The target is UPF0122 protein GXZ95_01700, from the Terrabacteria group.

Target sequence: MDKRTYITILYDYYGELFKEHQRAYFEDYYFQNFSLGEISENYGVSRNAVHKTIKNIEQKLKFCEEKLKLYEKSLQLDDIIKEVKDANIKQKLELLR

Starting minibinder sequence: MRKRDLRIEQQKEFSDLSVAYRAAMNDPSLSEEEKAYYAEYKEREVERVAAKYAGLFAEVAAQ

Predicted complex (target, then binder):
Amino acid sequence: MDKRTYITILYDYYGELFKEHQRAYFEDYYFQNFSLGEISENYGVSRNAVHKTIKNIEQKLKFCEEKLKLYEKSLQLDDIIKEVKDANIKQKLELLR
Amino acid sequence: MRKRDLRIEQQKEFSDLSVAYRAAMNDPSLSEEEKAYYAEYKEREVERVAAKYAGLFAEVAAQ
Repeated sequence: MDKRTYITILYDYYGELFKEHQRAYFEDYYFQNFSLGEISENYGVSRNAVHKTIKNIEQKLKFCEEKLKLYEKSLQLDDIIKEVKDANIKQKLELLR
Repeated sequence: MRKRDLRIEQQKEFSDLSVAYRAAMNDPSLSEEEKAYYAEYKEREVERVAAKYAGLFAEVAAQ
């Protein structure tokens, strides 16, 4: 999995921890595919400020995953569900997905 | 479809557009007019892809 996609997956787990202006920059960059220059122009801030904000978000996302492991645990749950044969247990585990 | 699967597909579509755009911009056989066409096409396709996935994520949130 490439790093860009990985970061967007982490954002779905942890993005609510960020302030509105941080989320706006990140989402423009990753979900609207705007360049740093386009974001800079749209908000009237320096390109370096946008870049630094996005990099800080990326670092905090990785830190959250390192400590909380919500994505890693989701992958482990998927693997367990594949191995379970009891239909009732499998259904209960799928509710935790 | 799960959110992470949608993210994989979304970012793949953006990557494919970027790869195609860079290939066109680096192609010495293309005229400046042809390069401008591919740049405009890429901008329109980025907007379409962004709207497509915004809709798909909204559907997932409603379930």

All structures and mutation effects described here are computed predictions, not measurements.

The starting design is the current lead. Its Arg7 forms a salt bridge with target Asp12 and rests against Thr8, Ile9 and Phe31, while its Lys3 and Phe57 only graze Asp12. Does p.Lys3His/p.Arg7Ser/p.Phe57Glu improve complementarity with the target?

Prediction: No, binding worsens greatly. The mutant cannot be placed confidently on the target. Removing positive charges and adding a negative one near target Asp12 is a plausible cause, though the three effects cannot be separated.

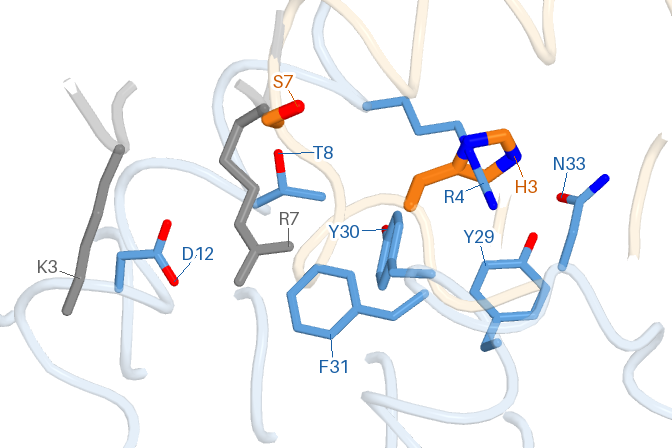
Binder p.Arg7Ser and p.Lys3His laid onto the earlier pose, with old side chains gray, new ones orange and target residues, including Thr8, Asp12 and Phe31, blue. Each close-up shows one of several predicted models, with close polar atoms joined by dashes; some don't hold up in repeat predictions, and the text doesn't count them.

Binder Phe14 lies against target Phe31 and Asn33. Binder Lys3 brushes target Asp12, and binder Val46 brushes target Gln32 and Asn33. Were the binder to carry p.Lys3Asp/p.Phe14His/p.Val46Gly, how would it fare?

Prediction: Likely far worse than the current lead. His14 hydrogen-bonds to the target Phe31 backbone, but Asp3 and Gly46 make no lasting contact, and binder Arg2 loses target Ser74 and Asp78. Aspartate may be repelled by target Asp12, and glycine may loosen the binder's second helix.

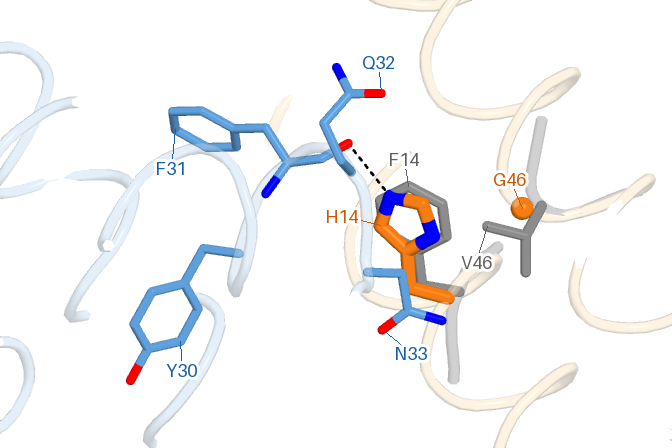
Binder p.Phe14His and p.Val46Gly beside target Phe31, Gln32 and Asn33.

Phe57, in the binder's second helix, hardly reaches target Asp12. Does p.Phe57Lys compromise recognition of the target?

Prediction: Yes, severely. No reliable bound arrangement emerges. So marginal a contact does not explain the loss; the aromatic ring may instead support the binder's own fold.

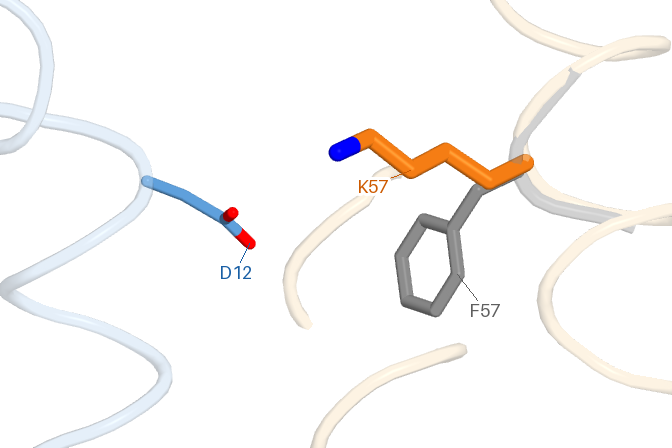
Binder p.Phe57Lys near target Asp12.

In the first helix, binder Ile8 touches target Met1 and Thr5. Binder Gln11 hydrogen-bonds to target Arg4 and the Tyr30 backbone while lying against Thr5 and Thr8. Does binding rise after p.Ile8Phe/p.Gln11Lys?

Prediction: No, it falls steeply. The mutant's position on the target becomes uncertain. Lysine may be repelled by target Arg4, and phenylalanine may be too bulky beside target Thr5.

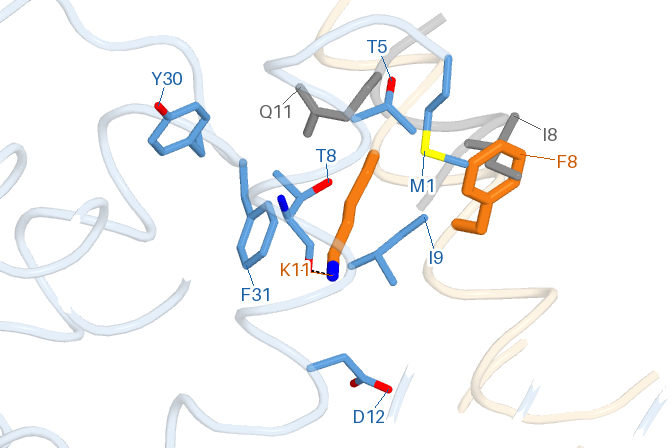
Binder p.Gln11Lys and p.Ile8Phe with target Met1, Thr5, Thr8 and Tyr30.

Binder Arg4 touches target Ile9, hydrogen-bonds to Ser74 and pairs with Asp78, while binder Gln11 links target Arg4 and the Tyr30 backbone. After p.Arg4Ser/p.Gln11Glu, does binding go down?

Prediction: Yes, it goes down. Ser4 keeps only target Ile9. Glu11 gains a salt bridge with target Arg4 but loses Thr8 and Tyr30, and binder Phe14 slips off target Phe31. The new charge pair apparently cannot repay these losses.

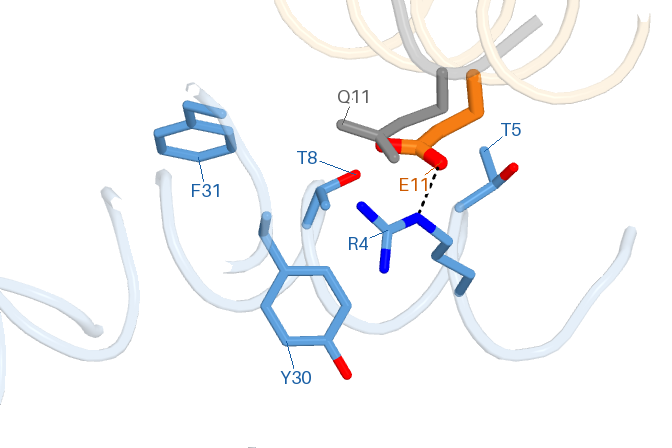
Binder p.Gln11Glu among target Arg4, Thr5, Thr8 and Tyr30.

On the second helix, binder Val46 skims target Gln32 and Asn33, and binder Ala50 sits against that same glutamine. Is it true or false that p.Val46Ser/p.Ala50Val strengthens binding?

Prediction: True, binding improves, and this mutant becomes the current lead. Ser46 hydrogen-bonds to target Asn33, and Val50 stays against target Gln32. Elsewhere, binder Lys3 gains a salt bridge with target Asp12, although binder Arg2 loses its bond to target Ser74. A hydroxyl probably suits this polar patch, and valine may fill space better than alanine, but neither is tested alone.

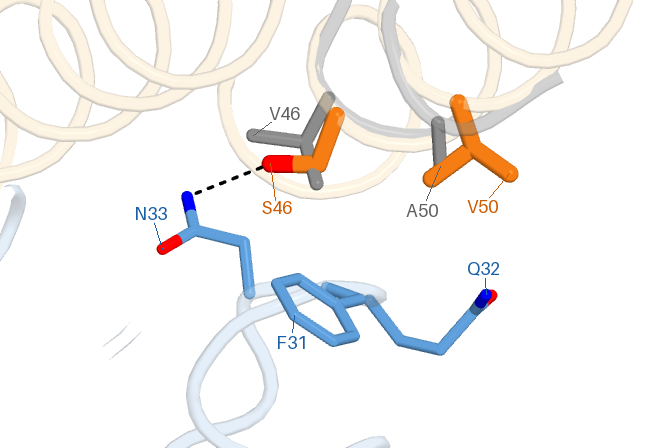
Binder p.Ala50Val and p.Val46Ser facing target Phe31, Gln32 and Asn33.

The ring of binder Phe14 leans on target Phe31 and Asn33. Does p.Phe14Tyr improve the fit at the interface?

Prediction: No, binding is about unchanged, and the current lead stays. Tyr14 keeps both contacts and adds a hydrogen bond to the target Phe31 backbone, while binder Lys42 loses one to the target Asn33 backbone. Gain and loss may cancel.

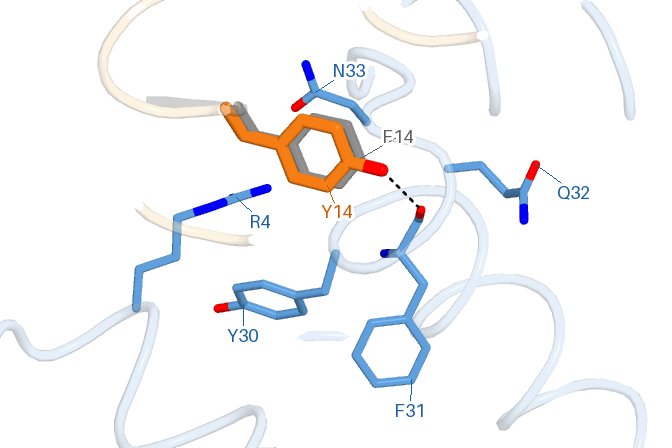
Binder p.Phe14Tyr beside target Phe31 and Asn33.

Binder Arg2, in the opening loop, pairs with target Asp78 and lies against the like-charged Arg97. Binder Gln11 bonds to target Arg4 and the Tyr30 backbone. How would a binder carrying p.Arg2Gln/p.Gln11Glu fare?

Prediction: Likely worse than the current lead. Gln2 retains only target Arg97, and Glu11 again pairs with target Arg4 while losing Thr8 and Tyr30. Binder Glu43 also ends up near target Glu38, a like charge. Unlike glutamine, glutamate cannot donate a side-chain hydrogen bond, which may matter in both Glu11 mutants.

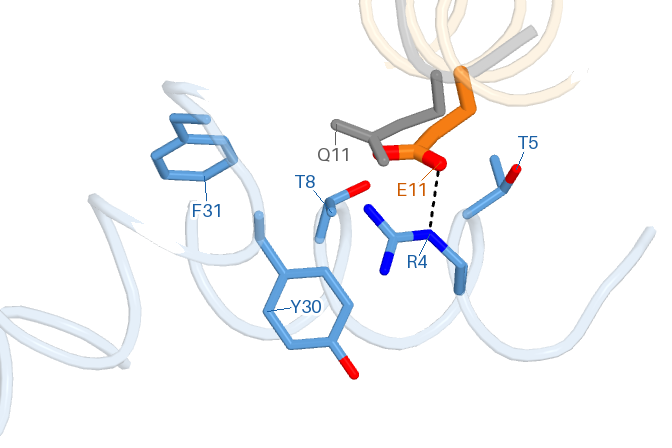
Binder p.Gln11Glu with target Arg4, Thr5, Thr8 and Tyr30.

Binder Arg4 contacts target Ile9, Tyr71, Ser74 and Asp78; binder Arg7 meets target Ile9, Asp12 and Phe31; and binder Phe14 covers target Phe31 and Asn33. Does p.Arg4Gln/p.Arg7Lys/p.Phe14Ala compromise recognition?

Prediction: Yes, badly. No dependable complex is found. Losing a charge, reshaping another and removing a ring probably strips too much from the first helix at once.

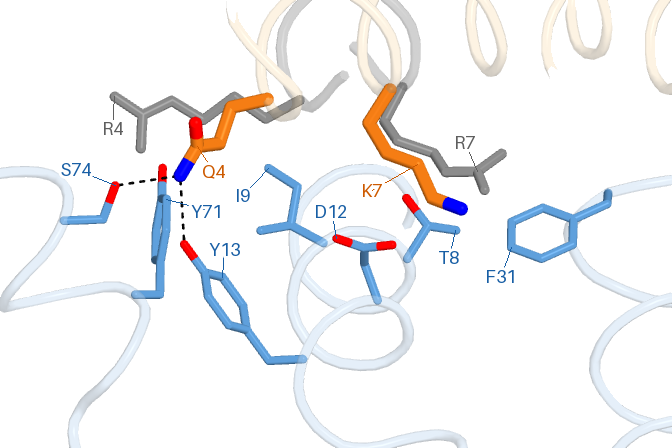
Binder p.Arg4Gln and p.Arg7Lys near target Ile9, Asp12, Phe31, Tyr71 and Ser74.

Binder Lys3 and Arg7 both form salt bridges with target Asp12, and the arginine also touches target Ile9 and Phe31. Does binding rise after p.Lys3Ser/p.Arg7Lys?

Prediction: No, it falls sharply. The mutant has no convincing placement. A lone lysine may be a poor substitute for two positive side chains around target Asp12, particularly as it lacks arginine's broad, flat tip.

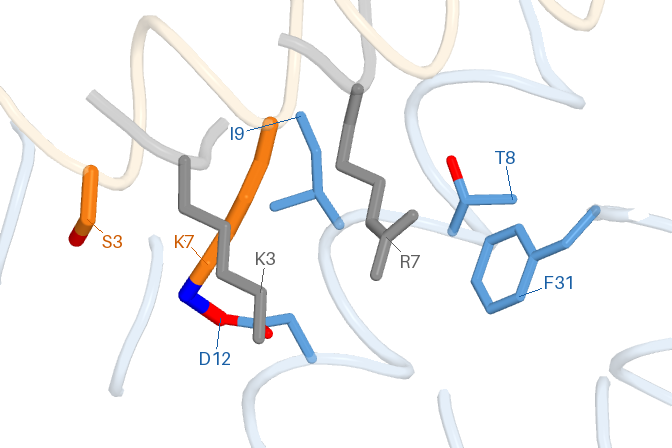
Binder p.Arg7Lys and p.Lys3Ser with target Ile9, Asp12 and Phe31.

Binder Arg2 pairs with target Asp78 beside Arg97, and binder Val50 rests on target Gln32. Does binding drop after p.Arg2Ser/p.Val50Lys?

Prediction: Yes, it drops a long way. Lys50 keeps the contact with target Gln32 and adds a hydrogen bond, but Ser2 loses the salt bridge, and binder Arg4 now sits near the like-charged target Arg97. Poorer charge pairing may be responsible, though a cost from Lys50 cannot be excluded.

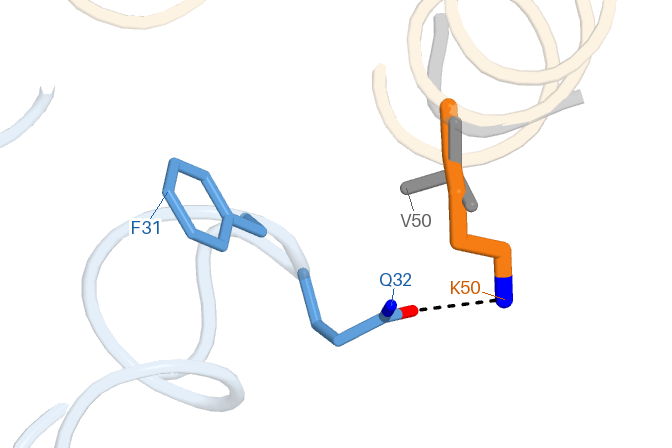
Binder p.Val50Lys beside target Phe31 and Gln32.

Binder Lys3 lies against target Asp12 and forms a salt bridge with it. Is it true or false that p.Lys3Leu strengthens binding?

Prediction: False; binding gets weaker. Leu3 scarcely reaches the aspartate. Because this mutation stands alone, it suggests that the charge pair is useful and that a hydrophobic side chain cannot replace it.

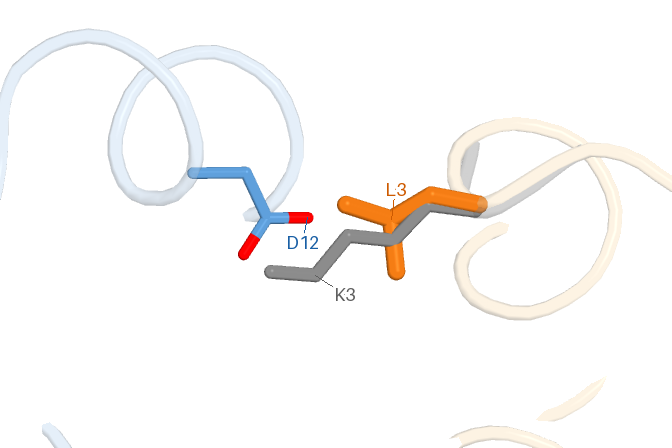
Binder p.Lys3Leu next to target Asp12.

Binder Lys3 pairs with target Asp12, binder Gln11 bonds to target Arg4 and Tyr30, and binder Phe14 meets target Phe31 and Asn33. Does p.Lys3Phe/p.Gln11Arg/p.Phe14Gln improve complementarity?

Prediction: No, binding worsens greatly. No trustworthy bound structure results. Besides removing a salt bridge and an aromatic contact, the mutations put a positive charge near target Arg4, where it may be repelled, as suggested for Lys11.

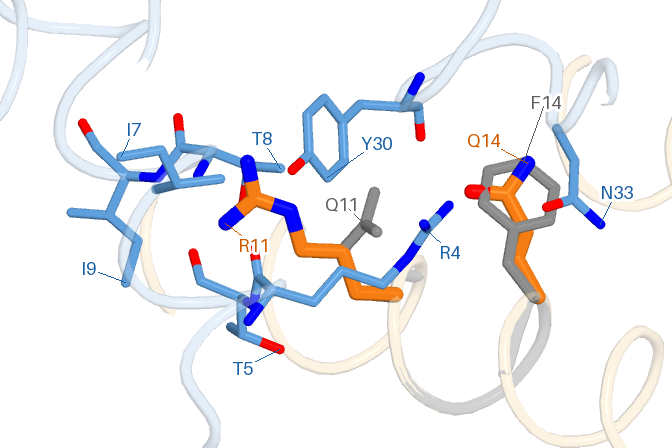
Binder p.Gln11Arg and p.Phe14Gln laid onto the earlier pose, with target Arg4, Thr5, Tyr30 and Asn33.

Binder Arg7 spans target Ile9 and Phe31 while pairing with Asp12. Were the binder to carry p.Arg7Tyr, how would it fare?

Prediction: Likely worse than the current lead. Tyr7 hydrogen-bonds to target Asp12 and still touches Phe31, but the salt bridge and the Ile9 contact disappear. A rigid, neutral ring seems to follow this surface less well than a long, flexible chain.

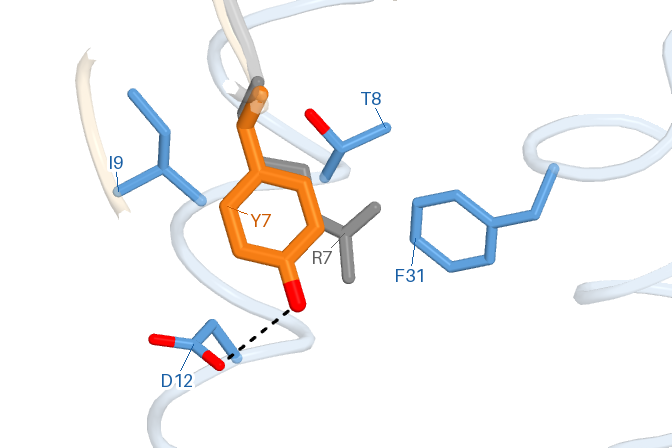
Binder p.Arg7Tyr among target Ile9, Asp12 and Phe31.

Glu43, in the binder's second helix, has no persistent contact with the target. Does p.Glu43Arg compromise recognition?

Prediction: No, recognition improves, and this mutant becomes the current lead. Arg43 hydrogen-bonds to the target Gln32 backbone and lies against Phe34, although binder Arg4 leaves target Tyr71. Arginine's reach probably helps, and the charge reversal may suit nearby target Glu38.

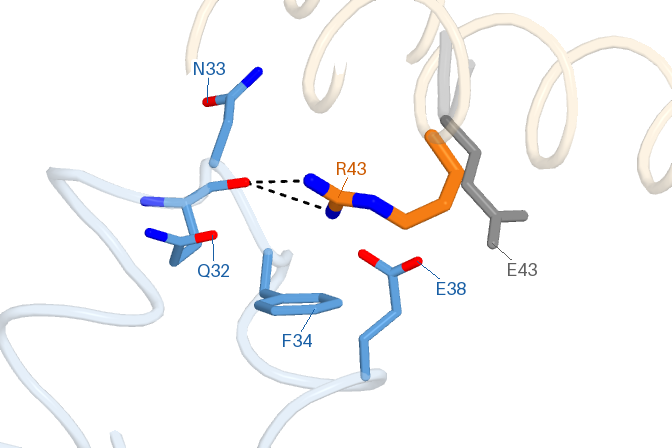
Binder p.Glu43Arg facing target Gln32, Asn33, Phe34 and Glu38.

Binder Lys3 pairs with target Asp12, while binder Lys42 pairs with target Glu38 and bonds to the Asn33 backbone. Does binding rise after p.Lys3Ala/p.Lys42Gln?

Prediction: No, it falls. Ala3 makes no stable contact, and Gln42 only brushes target Asn33. The lost salt bridges are the likely cause, although the share belonging to position 42 is unknown.

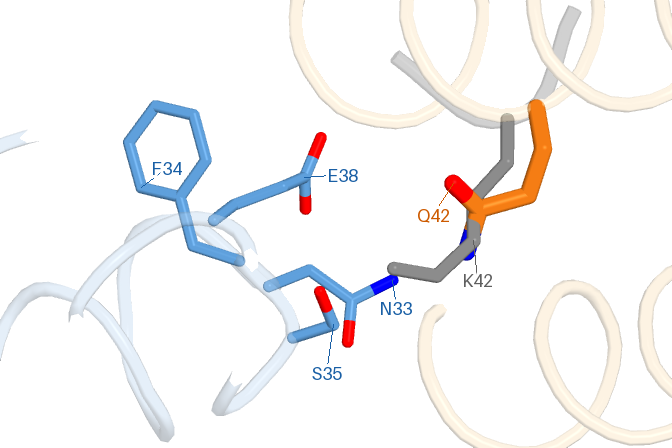
Binder p.Lys42Gln near target Asn33, Phe34, Ser35 and Glu38.

Along the first helix, binder Ile8 touches target Thr5, binder Asp16 has no regular target partner, and binder Ser18 grazes target Asn33. After p.Ile8Val/p.Asp16Glu/p.Ser18Asn, does binding go down?

Prediction: No, it goes up instead, and all three mutations join the current lead. Val8 keeps target Thr5, Glu16 remains unengaged, and Asn18 hydrogen-bonds to target Asn33. Binder Arg4 also regains target Tyr71. The longer amide at position 18 is a plausible contributor, but no mutant isolates it.

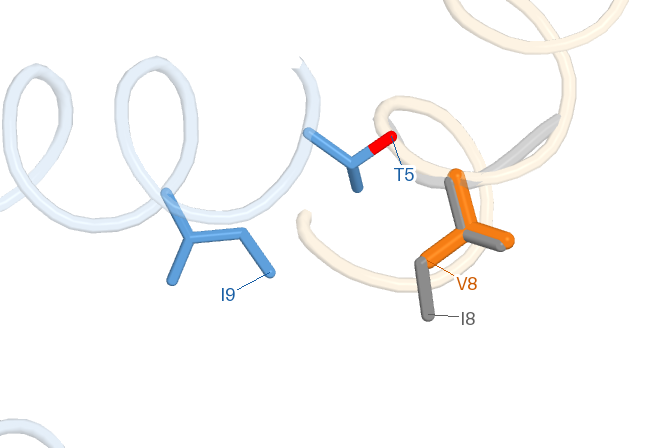
Binder p.Ile8Val beside target Thr5 and Ile9.

Binder Arg4 engages target Ile9, Tyr71, Ser74 and Asp78; binder Arg7 holds target Asp12 and Phe31; and binder Gln11 bonds to target Arg4 and Tyr30. Is it true or false that p.Arg4Glu/p.Arg7Met/p.Gln11Asn strengthens binding?

Prediction: False; binding is essentially unchanged, and the current lead stays. Glu4 keeps only target Ile9, but Met7 lies across target Thr8, Ile9 and Asp12, and Asn11 hydrogen-bonds to target Arg4, Thr5 and Thr8. These contacts may offset the lost salt bridges, so neither arginine appears indispensable in this setting.

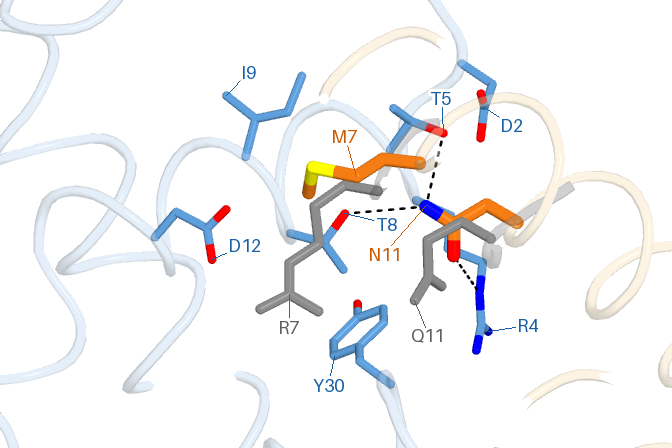
Binder p.Gln11Asn and p.Arg7Met with target Arg4, Thr5, Thr8, Ile9 and Asp12.

Binder Ser46 hydrogen-bonds to target Asn33. Does p.Ser46Asn improve complementarity at the interface?

Prediction: No, binding is about the same, and serine is kept. Asn46 bonds to both the side chain and backbone of target Asn33. However, binder Lys42 loses its bond to that backbone, and binder Arg43 loses target Gln32 and Phe34. These neighbors may be competing for the same short loop.

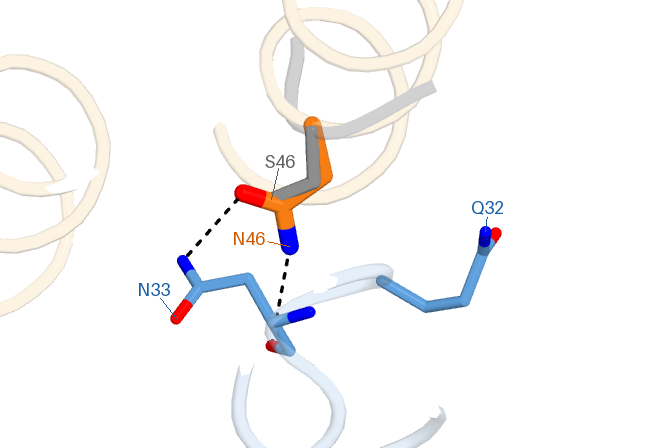
Binder p.Ser46Asn beside target Gln32 and Asn33.

The best design overall carries p.Ile8Val/p.Asp16Glu/p.Ser18Asn/p.Glu43Arg/p.Val46Ser/p.Ala50Val. It is predicted to bind far better than the starting design, with a confidently modelled interface.

Final sequence: MRKRDLRVEQQKEFSELNVAYRAAMNDPSLSEEEKAYYAEYKRRESERVVAKYAGLFAEVAAQ

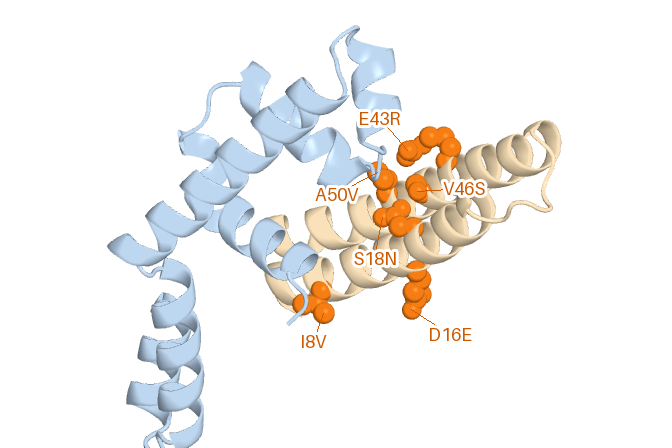
The whole final complex, with the target pale blue, the binder pale orange and side chains that differ from the start as orange spheres.

The predictions favor positive side chains facing the target's acids: binder Arg2 and Arg4 at target Asp78, Lys3 and Arg7 at target Asp12, and Lys42 and Arg43 at target Glu38. Single mutations support the choices at positions 3, 7 and 43, although Glu4, Met7 and Asn11 together offer a comparable alternative. Position 11 does best with a neutral amide beside target Arg4, and position 8 with an aliphatic side chain against target Thr5. Around target Phe31 to Asn33, the favored binder has phenylalanine or tyrosine at 14, compact hydrogen-bonding side chains at 18 and 46, and valine at 50.

The predictions argue against removing the positive charge at binder position 3, placing tyrosine at 7, or replacing Phe57 with a charged residue, even though it hardly meets the target. With less certainty, because those mutations come in combinations, they also disfavor either charge at 11, loss of Arg2, lysine at 7 or 50, and glycine at 46.